Target, a MoaD/ThiS family protein from Gammaproteobacteria: MLTVRANGSVKNALDGAESVEVTASTIRELLNRLADRYPAFARELDAGIAVAINGEIYRDDRDVPIPADAEVFLLPRIPGG

Starting design, a 66-residue minibinder: SRRERFEAFRKKITSSQVGNLVGALDDPDEFAAELAKFPPEDRDLAATHIYVGYPGLDVDDVLYNQ

A model of the two together, with the target as the first chain:
């Protein structure tokens, strides 16, 4: 069971929750389960979601395994600039 | 070297620190306040981590053009 944190527009897409509990072993599984639970998150996911796992930022690689005790934070995609 | 210090710094930053910095990107005063929580020698490295990891800027461009 992961405690997944968010702020800003991602928090709004999770119905205002600053954190949610999710069972997942990869970024792909995590994002798919959140999109299933929160329809607004599915739209954020289409726009692009980055994930911080223990401080490392993953933008595109969804097959990254998530350690059982990992600190996970969801990030909106912001174009450079 | 600065690149070696950057790589060592990447192993220390937490996901909460990343989230706080990214969440503050739209507010220069808030972003500076989040950076101020780091030791002075790490603040440029923390900002670099966000710019390289999040929007995908080139690490050499960010470190060189400070």

The target site combined a nonpolar patch (Ala50, Ala52, Ile57, Phe73, Leu75, Pro76) with accessible backbone around Gly55 and the charged Arg5, Glu56, Arg59 and Glu71. The binder met it mainly through helices 2 and 4. All structures and effects on binding were computed predictions, not measurements.

## Mutant 1: L25F

Binder Leu25, in helix 2, had no stable target contact. Once L25F was in the sequence, predicted affinity was far lower. No reliable complex emerged, so the cause stayed unclear; the ring may have disturbed the binder's own packing.

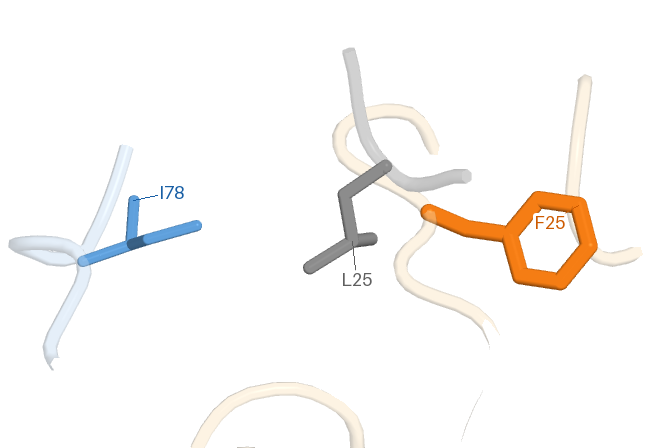
L25F overlaid on the earlier pose near target Ile78, with the old side chain gray, the new orange and target residues blue. Dashes in these pictures mark polar contacts in a single prediction; the discussion ignores those that don't recur across predictions.

## Mutant 2: E4A and G56P

Binder Glu4, in helix 1, had no lasting target contact, and loop residue Gly56 grazed target Arg59. The pair seemed to leave predicted affinity about intact and was not kept. Neither new residue engaged the target. Nearby packing shifted, with binder Tyr54 trading target Ile78 for Pro79, apparently for no net gain.

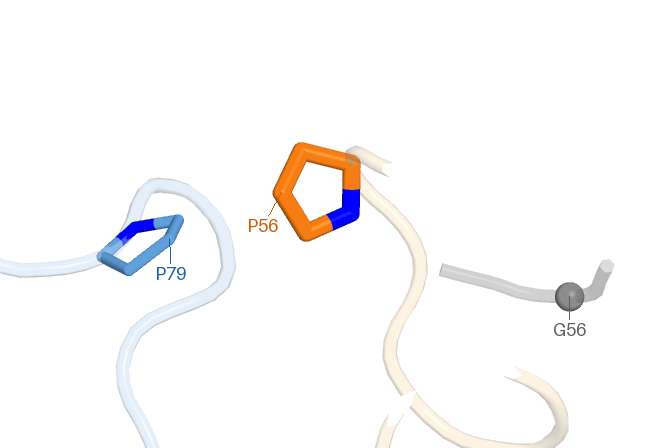
G56P near target Pro79, with the old binder overlaid on the new pose.

## Mutant 3: S16R and G53R

Binder Ser16, in helix 2, hydrogen-bonded to target Arg5 and Glu71, while Gly53, in helix 4, bonded through its backbone to target Arg59. Applied to the working design, the pair favored predicted binding and was carried forward.

Arg16 lost serine's side-chain bonds but packed against target Arg5 despite their like charges. Arg53 added a hydrogen bond to the target's Ile57 backbone and lay against Ile57 and Arg59, while binder Tyr54 left target Ala50. The longer reach may have helped, but neither edit was tested alone.

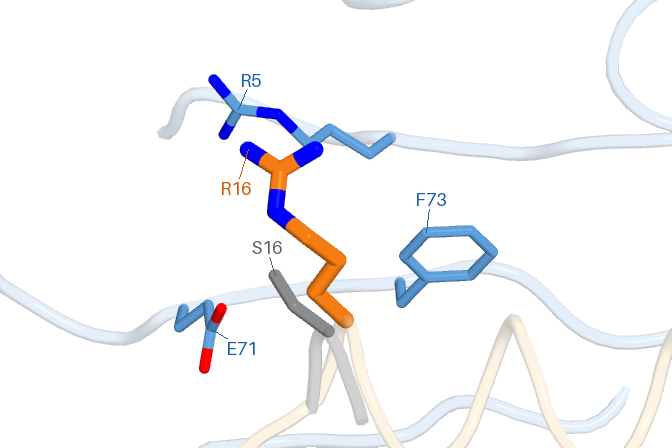
S16R with target Arg5, Glu71 and Phe73.

## Mutant 4: R10H

Binder Arg10, in helix 1, formed a salt bridge with target Glu56. With R10H in place, modelled affinity was lower. His10 managed only a hydrogen bond to Glu56, and binder Arg53 lost its bond to target Ile57. Shorter and mostly neutral, histidine probably suited the carboxylate less well.

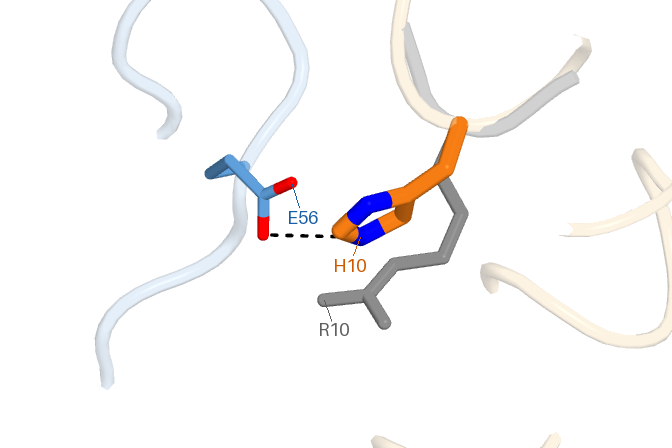
R10H with target Glu56.

## Mutant 5: V18L and V22W

In binder helix 2, Val18 nestled against target Ala52, Gly55, Ile57 and Leu75, and Val22 against target Leu75 and Pro76. The edits seemed to diminish predicted affinity sharply. The binder could not be placed with confidence, suggesting that one or both larger side chains overfilled the patch.

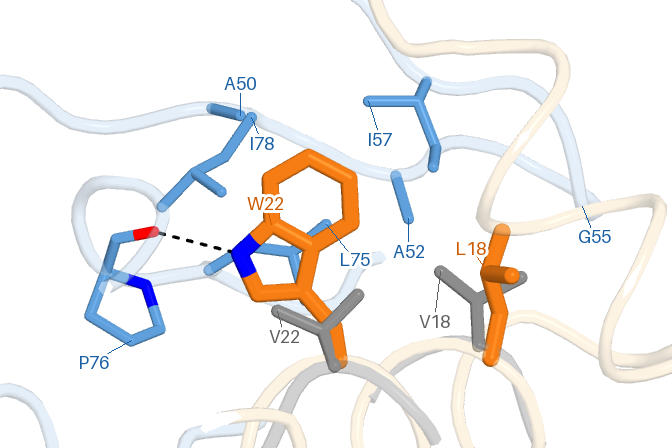
V18L and V22W with target residues including Ala52, Ile57, Leu75 and Pro76.

## Mutant 6: N20D

Binder Asn20, in helix 2, brushed target Asn7. Applied to the working design, N20D disfavored computed binding. Asp20 stayed just as peripheral, while binder Arg53 lost its contacts with target Arg59. The local contacts did not explain the decline.

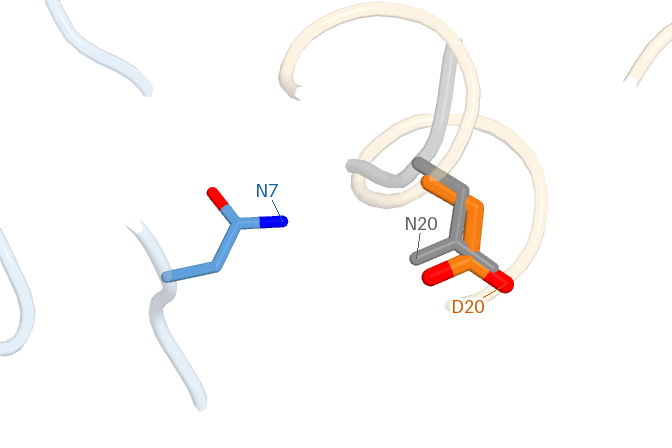
N20D with target Asn7.

## Mutant 7: H49L

Binder His49, in helix 4, hydrogen-bonded to the backbone of target Gly55. Once H49L was introduced, expected affinity was far lower. No dependable pose remained. Leucine's side chain cannot form that bond, which plausibly contributed.

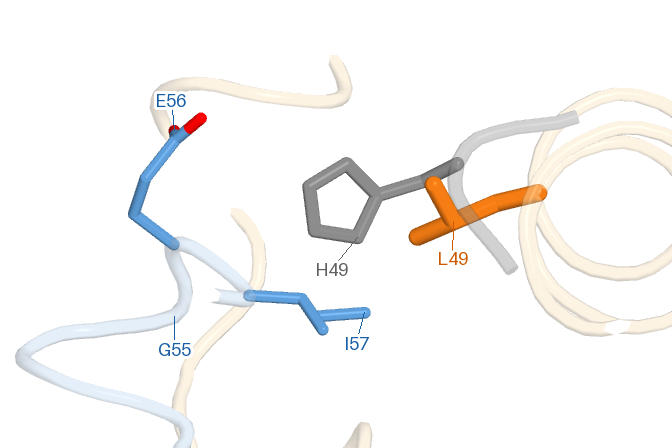
H49L with target Gly55, Glu56 and Ile57.

## Mutant 8: V22L

Binder Val22 rested on target Leu75 and Pro76. V22L seemed to diminish modelled affinity greatly. The binding geometry became uncertain although the residue stayed nonpolar, pointing to a tight limit on size or shape.

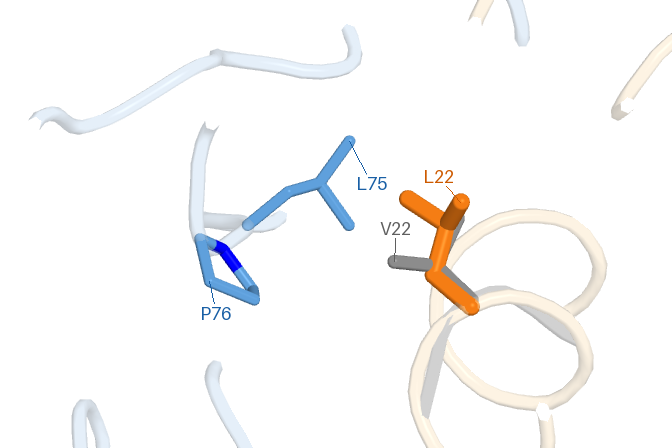
V22L overlaid on the earlier pose with target Leu75 and Pro76.

## Mutant 9: E30K and P55L

Neither binder Glu30, in helix 3, nor Pro55, in helix 4, touched the target consistently. Applied to the working design, the pair favored predicted binding and was kept.

Lys30 made no stable contact, and Leu55 skimmed target Arg59 and Ile78. Binder Arg53 left target Arg59 and gained a salt bridge with Glu56, while binder Tyr54 exchanged target Arg77 for Ala50. Better charge pairing could explain the gain, though the credit could not be assigned to either edit.

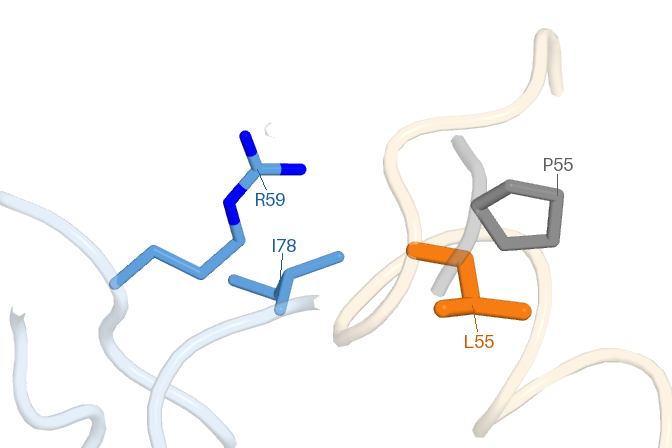
P55L with target Arg59 and Ile78.

## Mutant 10: R16M and H49W

Binder Arg16 lay against target Arg5 and bonded through its backbone to Glu71; binder His49 bonded to target Gly55. With both edits in the sequence, computed affinity was lower.

Met16 packed against target Arg5 and Phe73 but lost the Glu71 bond. Trp49 retained the Gly55 bond and touched target Glu56, while binder Arg53 lost its bond to target Ile57. The added packing apparently did not repay the lost hydrogen bonds.

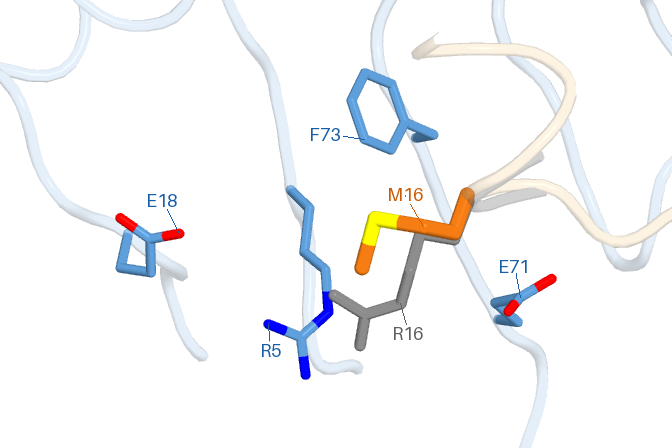
R16M with target Arg5, Glu18, Glu71 and Phe73.

## Mutant 11: L57M

Binder Leu57, in a loop, had no persistent target contact. L57M seemed to leave predicted affinity essentially intact and was set aside. Met57 also stayed off the target. Binder Tyr54 picked up contacts with target Arg77 and Pro79, to no evident benefit.

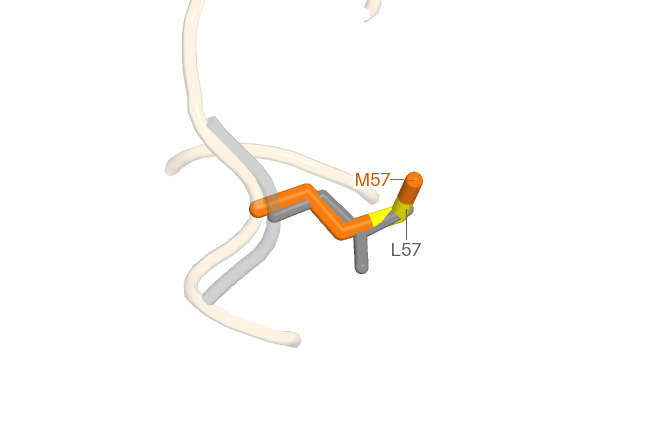
L57M, with no target residue close enough to draw.

## Mutant 12: I13S and S15I

Binder loop residue Ile13 leaned on target Gly55. Ser15, in helix 2, hydrogen-bonded to the target backbone at Ala52, Asn54, Gly55 and Glu71. Applied to the working design, the edits strongly disfavored modelled binding. No credible complex formed. Replacing serine's hydroxyl with nonpolar bulk was a likely cause, though losing Ile13 may also have mattered.

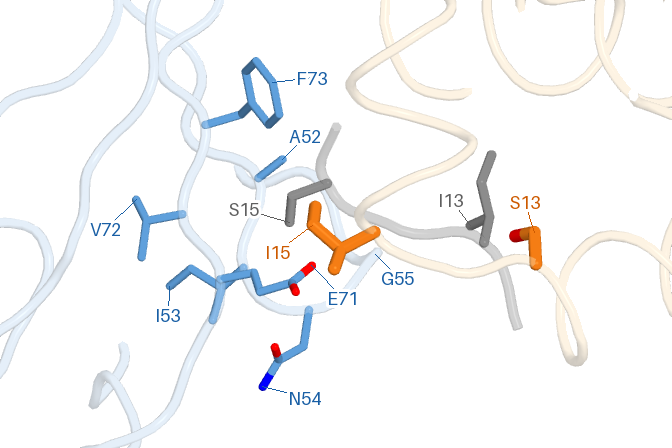
I13S and S15I with target residues including Ala52, Asn54, Gly55 and Glu71.

## Mutant 13: T48A

Binder Thr48, in helix 4, made no sustained target contact. Once T48A was in the sequence, predicted affinity was higher, and the edit joined the working design. Ala48 did not engage the target either, so contacts offered no explanation. Alanine's greater helix preference may have steadied the helix bearing binder His49, Arg53 and Tyr54.

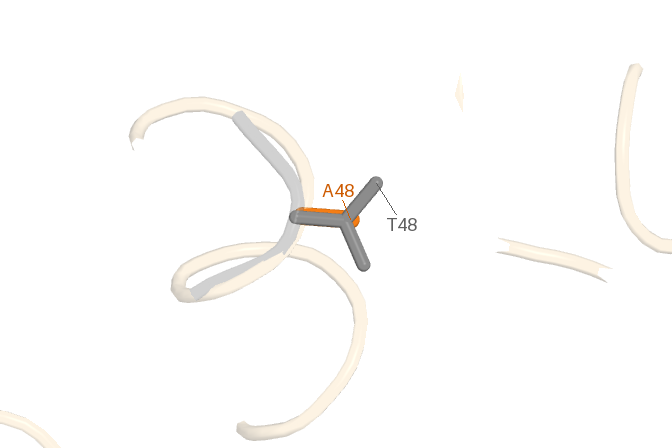
T48A, with no target residue near enough to show.

## Mutant 14: H49Y

Binder His49 bonded to the target's Gly55 backbone and by now also packed against Ile57. H49Y seemed to diminish computed affinity. Tyr49 preserved both interactions, but binder Tyr54 lost touch with target Ile57, perhaps nudged away by the larger ring.

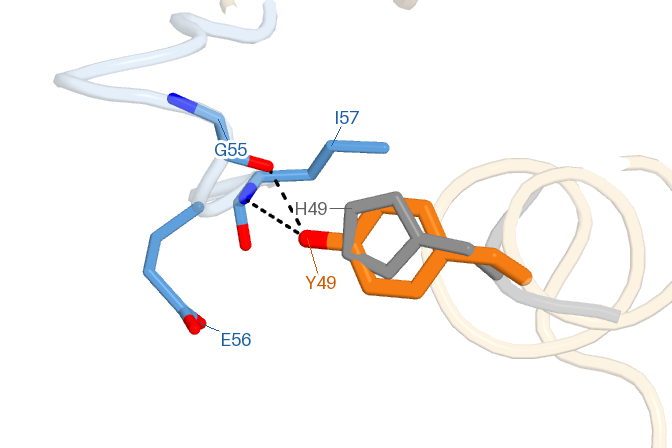
H49Y with target Gly55, Glu56 and Ile57.

## Mutant 15: T14N

Binder loop residue Thr14 made glancing contact with target Gly55 and Glu71. Applied to the working design, T14N disfavored predicted binding. Asn14 sat similarly, but the backbone of binder Arg16 lost its bond to target Glu71. Threonine may have helped position the start of helix 2.

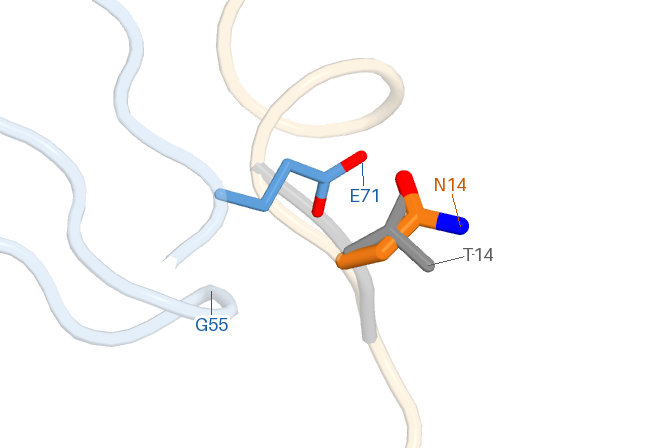
T14N with target Gly55 and Glu71.

## Mutant 16: G19T and Y54E

Binder Gly19, in helix 2, bonded through its backbone to target Asn7. Tyr54, in helix 4, covered target Ala50, Ile57, Leu75, Pro76 and Ile78 and hydrogen-bonded to the Pro76 backbone. With both edits present, expected affinity was much lower. No trustworthy pose resulted. Putting a carboxylate on that nonpolar surface was probably costly, though Thr19 could have contributed.

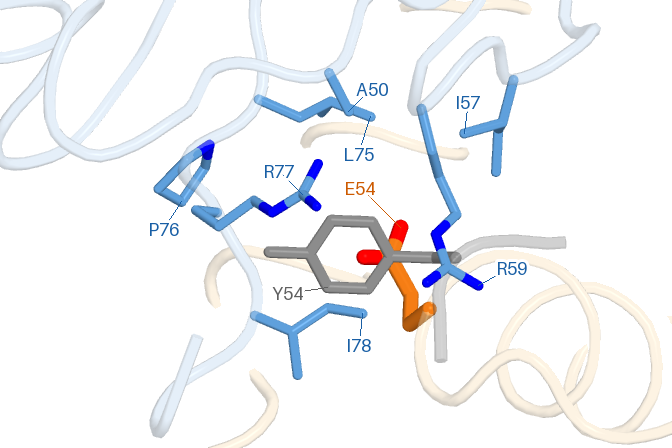
Y54E overlaid on the earlier pose with target residues including Ala50, Ile57, Leu75 and Pro76.

## Mutant 17: S15K and R53M

Binder Ser15 bonded to the target backbone around Gly55, while binder Arg53 paired with target Glu56 and contacted Ile57. The edits seemed to diminish predicted affinity severely. The binder's placement became unreliable. Lysine was probably too long for serine's niche, and methionine could not form the salt bridge, but their effects were not separated.

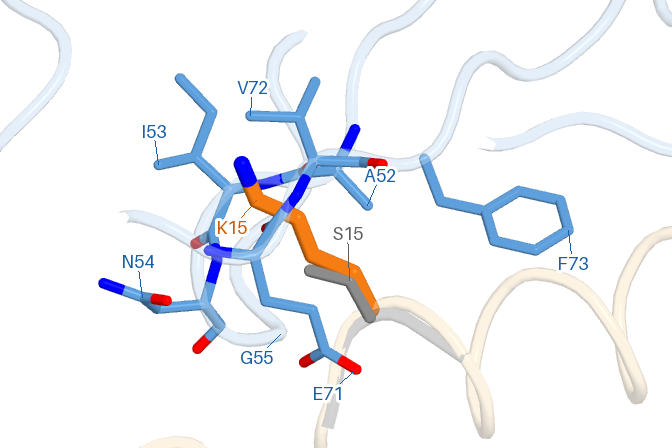
S15K overlaid on the earlier pose with target residues including Ala52, Asn54, Gly55 and Glu71.

## Mutant 18: G19A and L55F

Binder Gly19 bonded to target Asn7, and binder Leu55 lightly touched target Arg59 and Ile78. Applied to the working design, the pair was predicted to be roughly binding-neutral and was not adopted. Ala19 traded the Asn7 bond for packing against target Phe73, and Phe55 reached target Pro79. These and other nearby gains may only have offset the lost bond.

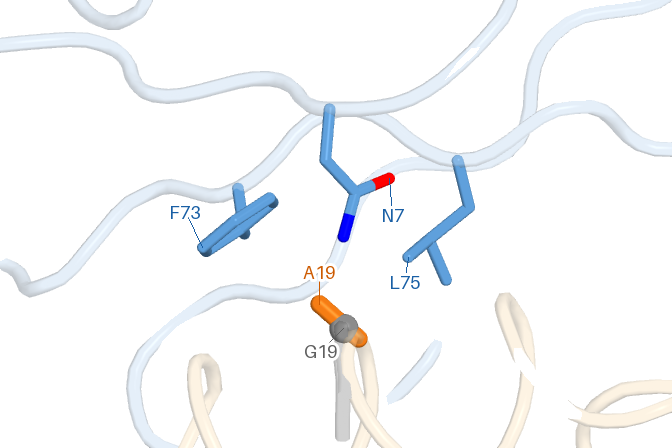
G19A with target Asn7, Phe73 and Leu75.

## Final design

Mutant 13 was the best overall, carrying S16R, E30K, T48A, G53R and P55L. Its predicted binding was far better than that of the starting design.

Final sequence: SRRERFEAFRKKITSRQVGNLVGALDDPDKFAAELAKFPPEDRDLAAAHIYVRYLGLDVDDVLYNQ

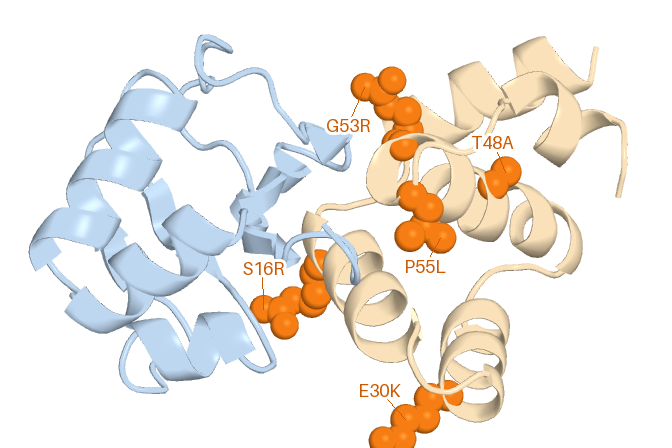
The final complex, with the target pale blue, the binder pale orange and side chains changed from the start as orange spheres.

The predictions favored a binder that satisfied the target's exposed backbone, with a small hydroxyl at binder position 15 and histidine at 49. On the nonpolar patch around target Leu75, they favored compact valines at binder positions 18 and 22 and tyrosine at 54. Binder Arg10 and Arg53 supplied positive charge for target Glu56, and binder Arg16 was accommodated beside target Arg5. At the margins, the binder did best with Thr14, Asn20, Leu25 and Ala48. Support for positions 15, 16, 18, 53 and 54 came only from contacts and paired edits.

The binder changes they warned against were added bulk at 15, 18, 22 or 25, leucine or a larger ring at 49, an acid at 20 or 54, and loss of the salt bridge at 10.